# Mutations in a minibinder directed at Nitrospira Cas2

The target is the CRISPR-associated endoribonuclease Cas2 from Nitrospira. The site is a helical stretch and the loop that follows it, where aliphatic side chains lie among charged ones.

Target sequence: MRHHYLVTYDIADPKRLRRVFKTMKGFGAHVQFSVFQCDLPDIDLVRMKAALTDIIDLREDQVLIIDLGSADSNPIKRIESMGIKAELEARRARVV

Starting binder, 82 residues: SIEEEFEEALSLAKTDPEESAKRAISVLENYKSKHPELEEILKRVRNLRKKLERGEVSSEKVDRVLEIVLKDVRLLIMAAEQ

Computed backbone of the complex, before any changes:
């Protein structure tokens, strides 16, 4: 089961911020400062959350994960861009 | 149910975080043979317990992480049943 997610974060410490950015590059497309769009099966969402909780300070930092819906539902249509167009990943067929 | 058993473990997180983590691990281990995908979660909770034993995390972090883990358990178990 794959869903698209919009992941945004506010990280208080510069070292943690760099680590979060590097981690997120492994999970999704960088949309704008501290915002990623991810196309993930359920197990990879779990892996992403595990990786982020190993980095962030739960007292100082914030991560929001917005479920845009099933990859089959054309979830990127729920994102409206104004100004510079967001470079979003459309649903991709899974090749085994 | 795994959810009810995990919730019982989570209820201890603020007052007895070592017992909370220990029970959470036991719950995940008991259900792992039926749900192998729980291995990813089990590794995470075992690592949390190690950090707690070393004094590297607080009871608040144990509570917050186990809340997240419960959501992940629900996600993986419900997905497997679909």
């Amino acid at each position: 089961m794959r869903h698209h997610y919009l992941v945004t974060y506010d990280i208080a410490d510069p070292k943690r911020l760099r680590r979060v950015f590097k981690t997120m590059k492994g999970f999704g497309a960088h949309v704008q400062f501290s915002v990623f769009q991810c196309d993930l099966p359920d197990i990879d969402l779990v892996r992403m959350k595990a990786a982020l909780t190993d980095i962030i300070d739960l007292r100082e930092d914030q991560v929001l994960i917005i479920d845009l819906g099933s990859a089959d539902s054309n979830p990127i249509k729920r994102i409206e861009s104004m100004g510079i167009k967001a470079e979003l990943e459309a649903r991709r067929a899974r090749v085994v | 149910s795994i959810e009810e058993e995990f919730e019982e473990a989570l209820s201890l997180a603020k007052t007895d975080p070592e017992e909370s983590a220990k029970r959470a691990i036991s719950v995940l281990e008991n259900y792992k043979s039926k749900h192998p995908e729980l291995e990813e979660i089990l590794k995470r909770v075992r690592n949390l317990r190690k950090k707690l034993e070393r004094g590297e995390v607080s009871s608040e972090k144990v509570d917050r992480v186990l809340e997240i883990v419960l959501k992940d358990v629900r996600l993986l178990i419900m997905a497997a049943e679909q």

All structures are computed, and every gain or loss of binding is a prediction rather than a measurement.

The starting binder faces Cas2 with helices 3 and 4. Its Glu40, Lys51, Glu60 and Asp72 form salt bridges with target Arg47, Asp54, Arg59 and Lys49, respectively, while its Leu76 rests against target Asp42, Ile43 and Val46. Each variant is made by mutating the running best binder, initially the starting design.

## Arg44Tyr

Arg44Tyr, in helix 3, is predicted to be helpful and is carried forward. The arginine lies against target Ala50; tyrosine keeps that contact and adds a hydrogen bond to target Thr53. A ring tipped with a hydroxyl plausibly suits a small nonpolar patch with a polar neighbour.

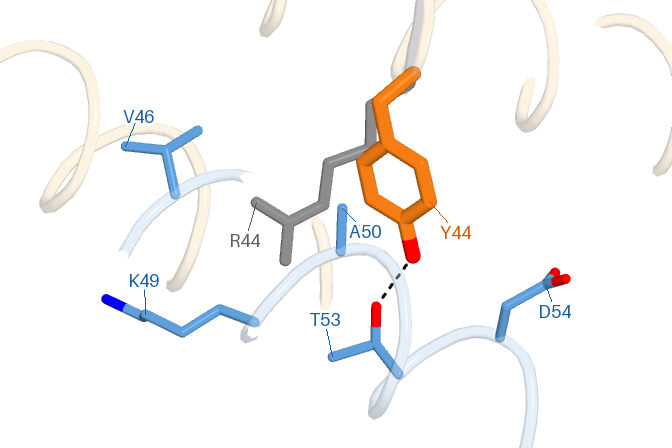
Arg44Tyr, with the old side chain in gray, the new one in orange, and target Val46, Lys49, Ala50, Thr53 and Asp54 in blue. In every panel, a dashed line is a polar contact in that particular model; the description keeps to bonds found in a majority of the models.

## Glu40Leu, Lys51Arg and Ile68Val

The variant combining Glu40Leu, Lys51Arg and Ile68Val is far inferior by the score and is discarded. In the running best, Glu40 and Lys51 of helix 3 pair with target Arg47 and Asp54, while Ile68 of helix 4 grazes target Lys49 and Thr53. The variant cannot be placed reliably on Cas2. Losing the glutamate's charge is a possible cause, but this comparison does not separate the mutations.

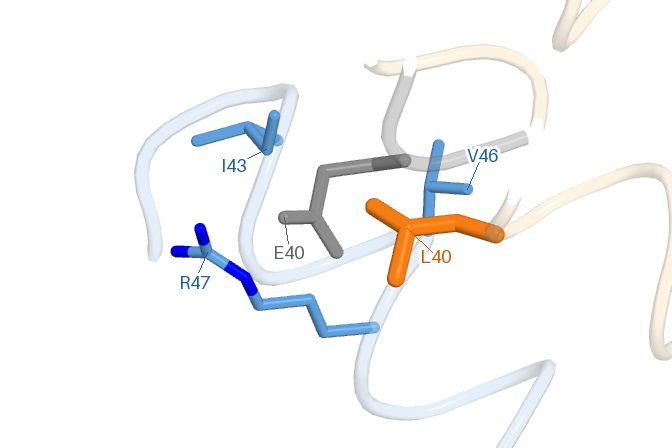
Glu40Leu beside target Ile43, Val46 and Arg47.

## Lys51Arg, Glu67Arg and Asp72Gly

Together, Lys51Arg, Glu67Arg and Asp72Gly are predicted to be advantageous, and all enter the running best. Arg51 preserves the salt bridge to target Asp54. In helix 4, position 67 has no persistent target contact before or after, and Gly72 gives up the aspartate's salt bridge to target Lys49 and only brushes target Val46.

The binder also shifts. Its Glu37 now meets target Ile43, and its Ile41 meets Ile43 and Val46. Binder Glu40 leaves Ile43, Tyr44 loses its hydrogen bond to target Thr53, and Glu60 its salt bridge to target Arg59. Removing a side chain at 72 may let the helices settle differently, although no single mutation can be credited.

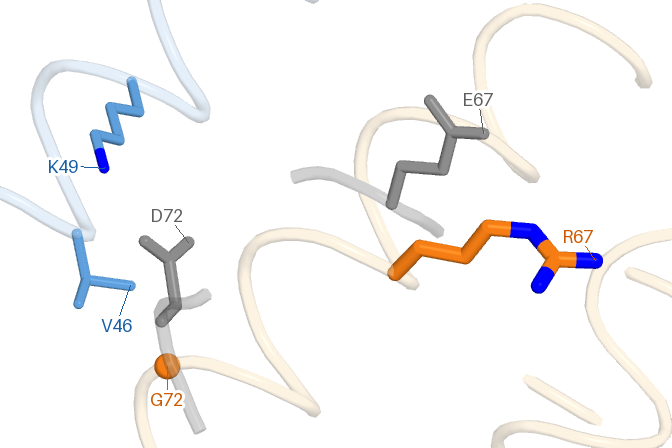
Asp72Gly and Glu67Arg, shown with target Val46 and Lys49.

## Glu40Tyr

Glu40Tyr is predicted to be severely damaging and is not kept. The glutamate lies along target Arg47 and forms a salt bridge with it, whereas the tyrosine variant has no dependable docked arrangement. A bulky, neutral ring is probably a poor substitute for an acid beside this arginine.

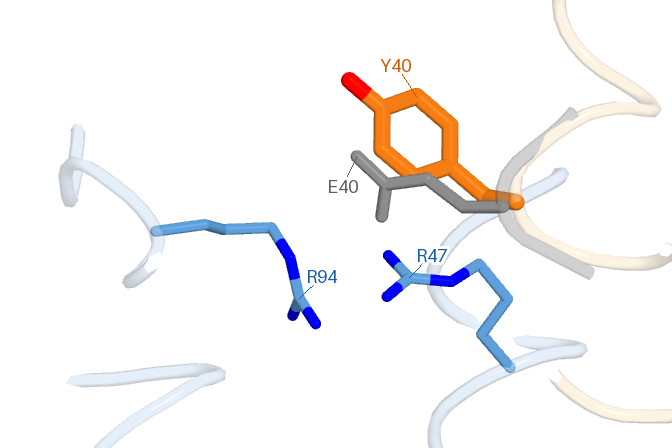
Glu40Tyr superposed on the earlier design's pose, with target Arg47 and Arg94.

## Ile68Phe

By the score, Ile68Phe is far inferior, so isoleucine stays. Since the shift, binder Ile68 sits firmly against target Lys49, Ala50 and Thr53. With phenylalanine the binder's placement becomes uncertain, suggesting too little room for a ring so near the target helix.

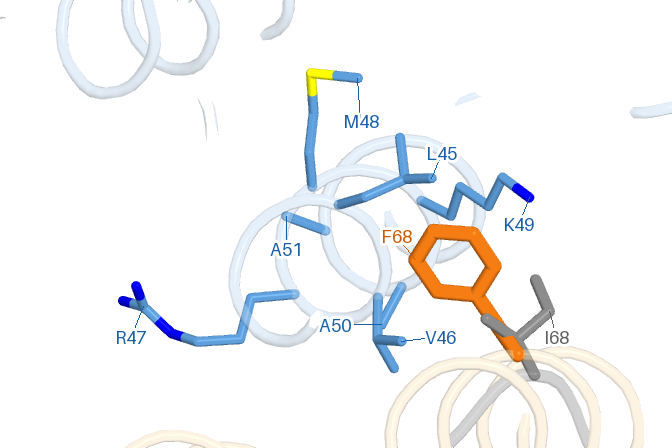
Ile68Phe laid onto the earlier pose, alongside target Leu45 through Ala51.

## Lys61Arg

Lys61Arg, in helix 4, is superior by the score and is retained. The lysine contacts target Asp54 and hydrogen-bonds to the backbone of target Thr53 and Ile56. Arginine keeps these interactions and also bonds to the Asp54 backbone, though binder Tyr44 loses a hydrogen bond to the backbone of target Ala50. The broad guanidinium group likely suits the carbonyls exposed where the target helix ends.

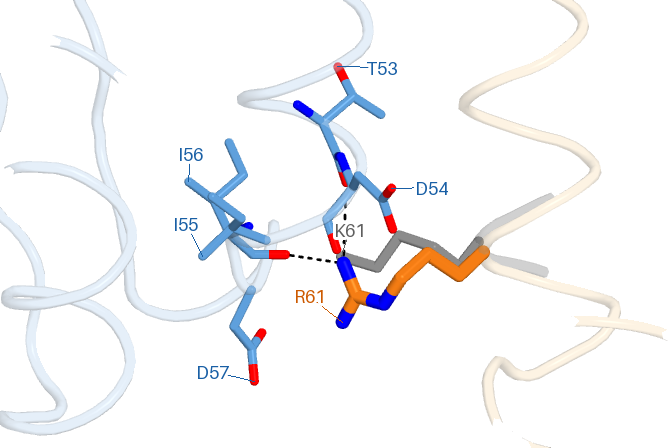
Lys61Arg next to target Thr53, Asp54, Ile55, Ile56 and Asp57.

## Arg64Tyr, Ile68Ala and Leu76Ile

Combining Arg64Tyr, Ile68Ala and Leu76Ile is predicted to be very harmful, and none is adopted. The original residues line helix 4: Arg64 meets target Leu58, Ile68 the patch around target Ala50, and Leu76 target Asp42 and Ile43. No trustworthy complex emerges for the variant. Packing may suffer along the whole helix, but each mutation's share is unknown.

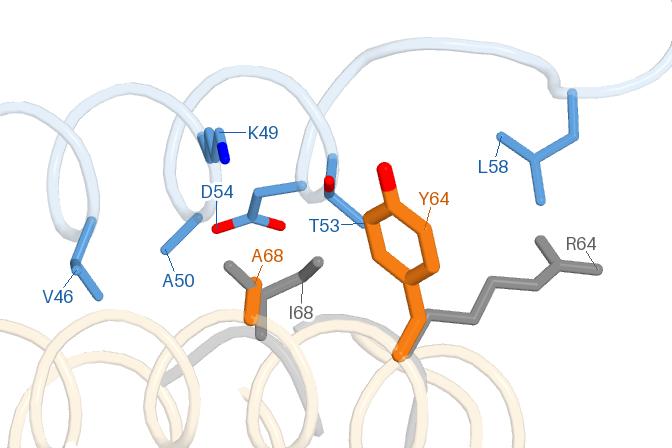
Ile68Ala and Arg64Tyr overlaid on the earlier pose, with target residues including Ala50, Thr53 and Leu58.

## Glu40Leu

On its own, Glu40Leu is far inferior by the score and is dropped. In the running best, Glu40 still touches target Arg47, although no longer through a clear salt bridge. Leucine leaves the binding mode unresolved, so a negative charge nearby may matter even without close pairing. This mutation could also account for the earlier result with Lys51Arg and Ile68Val.

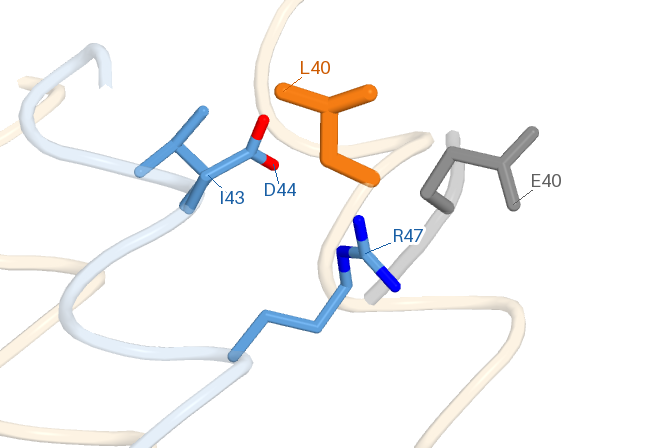
Glu40Leu placed on the earlier pose, near target Ile43, Asp44 and Arg47.

## Glu37Tyr, Arg61Ala and Val65Ala

Glu37Tyr, Arg61Ala and Val65Ala are jointly predicted to be highly damaging, and the running best stands. Binder Glu37 leans on target Ile43, Arg61 bonds to the target backbone, and Val65 covers target Ala50, Thr53 and Asp54. The variant lacks a well-defined position. Alanine can supply neither arginine's hydrogen bonds nor valine's bulk, which may explain the loss, though the tyrosine could contribute.

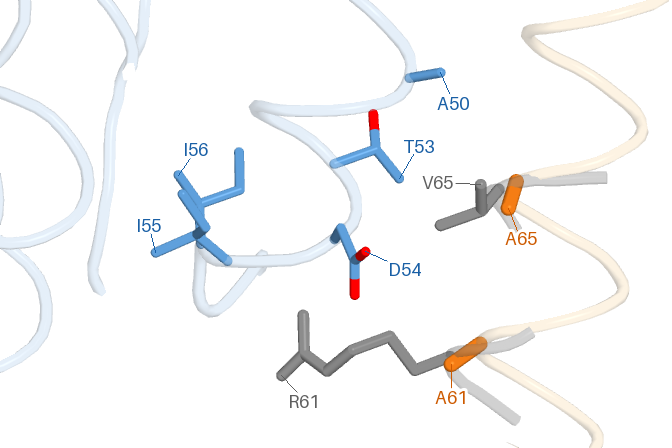
Arg61Ala and Val65Ala superposed on the earlier pose, with target Ala50 and Thr53 through Ile56.

## Arg51Gln

Arg51Gln is predicted to be strongly harmful and is set aside. Binder Arg51 forms a salt bridge with target Asp54 but also approaches the like-charged target Arg19. Glutamine removes the charge, and the variant no longer docks convincingly. As both lysine and arginine support the bridge, the attraction appears to outweigh any repulsion.

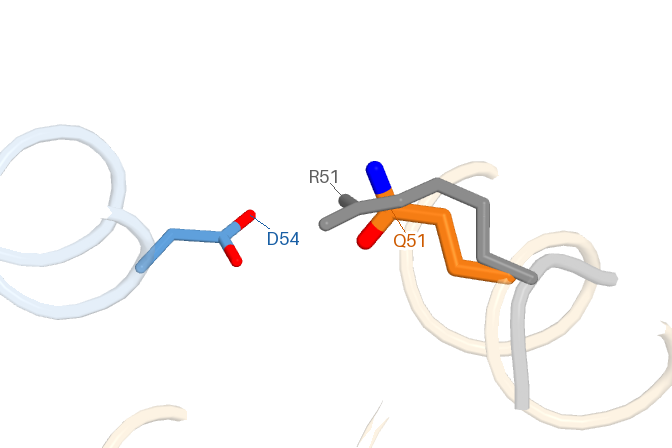
Arg51Gln laid onto the earlier pose, beside target Asp54.

## Ile41Leu

The Ile41Leu variant is much inferior by the score and goes no further. From helix 3, Ile41 makes hydrophobic contact with target Ile43 and Val46. Leucine has the same size but branches farther from the backbone, and yields no reliable interface. Shape may therefore matter, either against the target or within the binder.

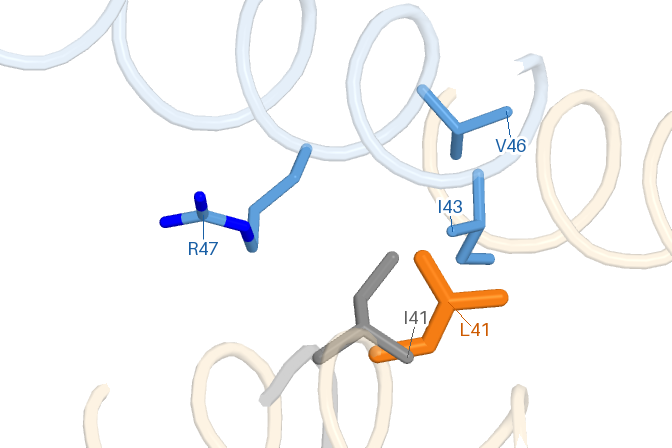
Ile41Leu overlaid on the earlier pose, with target Ile43, Val46 and Arg47.

## Ile68Val

Ile68Val alone is predicted to be highly advantageous and joins the running best. Valine contacts target Lys49, Ala50 and Thr53, just as isoleucine does. Elsewhere, binder Ile41 loses contact with target Ile43, and binder Val65 with target Ala50. These contacts do not explain so large a gain; perhaps a side chain one carbon smaller fits more comfortably. The same mutation appears in the discarded variant with Glu40Leu and Lys51Arg, so its effect there may be masked by its companions or depend on the background.

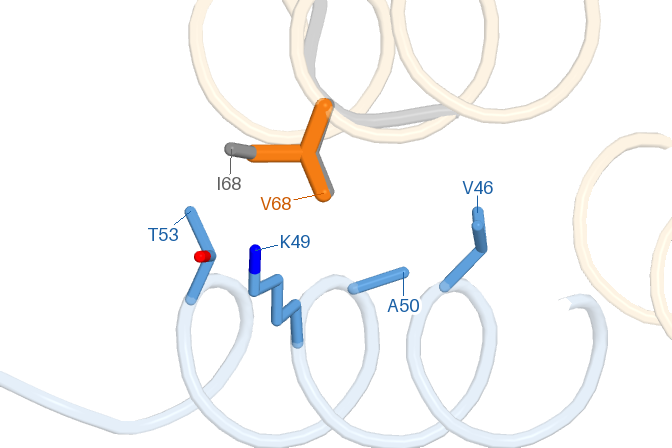
Ile68Val beside target Val46, Lys49, Ala50 and Thr53.

## Leu48Asn

Leu48Asn, in helix 3, is predicted to be very damaging, and leucine is kept. That leucine only skims target Asp54, so its contacts hardly explain why the variant cannot be positioned with confidence. Polar asparagine, a poor helix former, may disturb the binder's own fold.

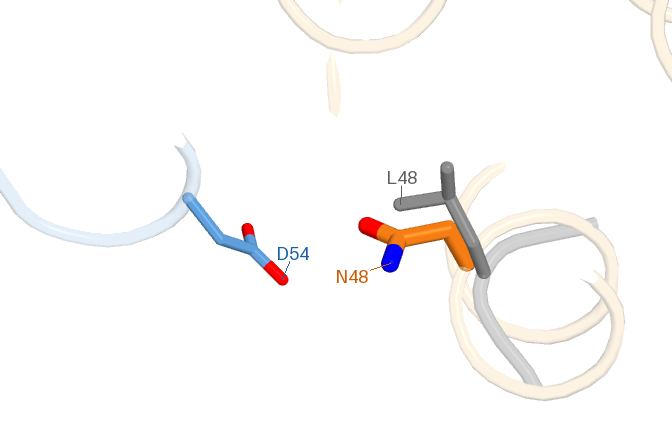
Leu48Asn placed on the earlier pose, with target Asp54.

## Leu76Ser

With Leu76Ser the binder is far inferior by the score, and the mutation is rejected. Leu76 nestles against target Asp42 and Ile43 at one end of the site, while the serine variant's placement is doubtful. A small polar residue probably cannot cover Ile43 as leucine does.

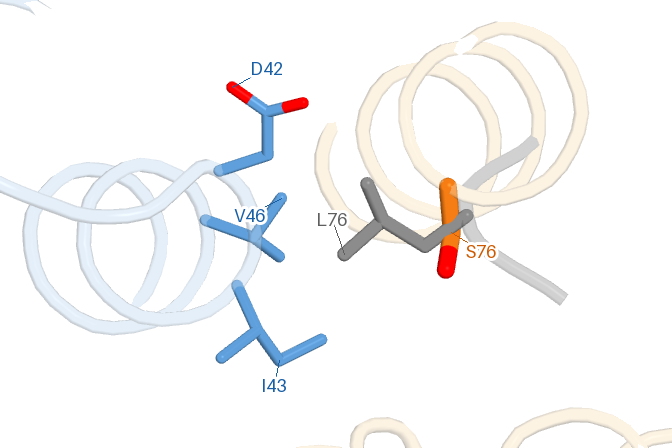
Leu76Ser near target Asp42, Ile43 and Val46.

## Glu40Ile

Glu40Ile is predicted to be severely harmful and is not carried forward. It replaces the acid lying against target Arg47 with a branched hydrocarbon, and no credible docking results. As with leucine, a hydrophobic side chain seems ill matched to this charged neighbour.

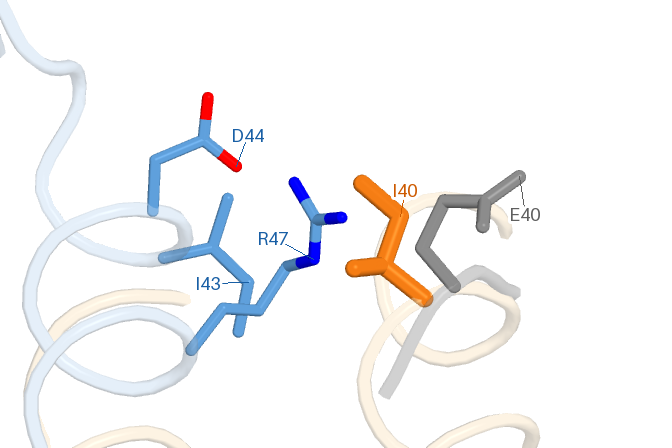
Glu40Ile superposed on the earlier pose, with target Ile43, Asp44 and Arg47.

## Glu37Asp, Arg64Lys and Val68Ala

The score finds the combination of Glu37Asp, Arg64Lys and Val68Ala far inferior, leaving the running best unchanged. Binder Glu37 reaches target Ile43, Arg64 reaches target Leu58, and Val68 sits over target Ala50 and its neighbours. Each mutation preserves charge but trims the side chain, and the modelled complex becomes unreliable. Lost reach is a plausible cause, though it cannot be assigned to one position.

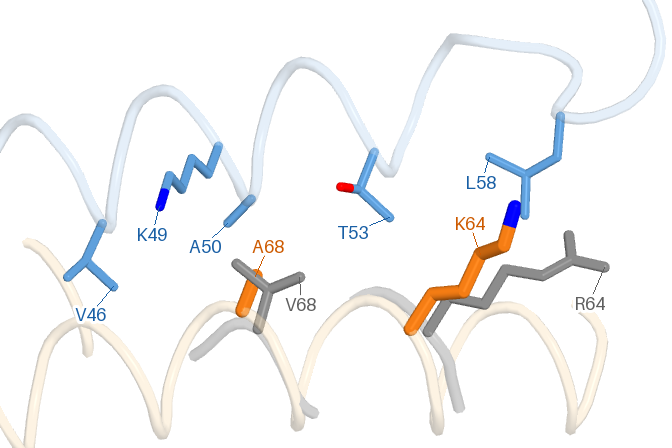
Val68Ala and Arg64Lys overlaid on the earlier pose, with target Val46, Lys49, Ala50, Thr53 and Leu58.

## Glu40Gln

Glu40Gln is predicted to be strongly damaging, so glutamate remains. Glutamine closely matches the size and shape of the side chain resting on target Arg47, yet the variant finds no secure position on Cas2. This is the clearest indication that negative charge is what matters at position 40.

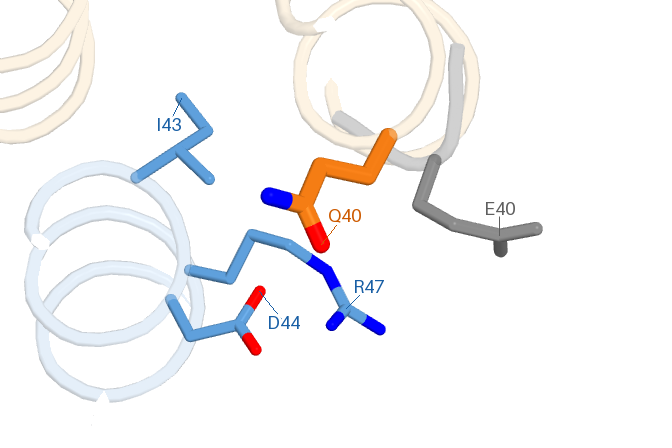
Glu40Gln laid onto the earlier pose, near target Ile43, Asp44 and Arg47.

## Arg44Tyr, Lys51Arg, Lys61Arg, Glu67Arg, Ile68Val and Asp72Gly combined

The overall best design carries these six mutations. It is far superior to the start by the score, and its interface is predicted with confidence.

Final sequence: SIEEEFEEALSLAKTDPEESAKRAISVLENYKSKHPELEEILKYVRNLRKRLERGEVSSERVDRVLRVVLKGVRLLIMAAEQ

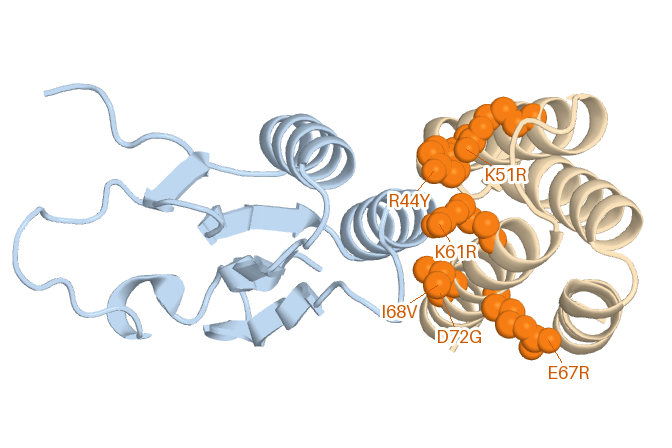
The whole final complex, with Cas2 in pale blue, the binder in pale orange, and side chains that differ from the start as orange spheres.

On binder helix 3, the predictions favor complementary charges: glutamate at 40 against target Arg47, and a positive residue at 51 paired with target Asp54. They prefer isoleucine to leucine at 41, over target Val46 and Arg47, and tyrosine to arginine at 44, where it ends up touching target Ala51 and hydrogen-bonding to Asp54. Binder Glu37 extends this face to target Ile43.

On helix 4, they favor arginine at 61 to bond with the backbone of target Thr53, Asp54 and Ile56, a compact valine at 68 against target Lys49, Ala50 and Thr53, and hydrophobic leucine at 76 against target Asp42 and Ile43. Binder Arg64 adds packing with target Leu58, and Val65 with target Thr53 and Asp54, although neither is tested alone.

The predictions argue against neutralizing binder positions 40 or 51, putting a bulky ring at 68, or replacing the leucines at 48 and 76 with small polar residues.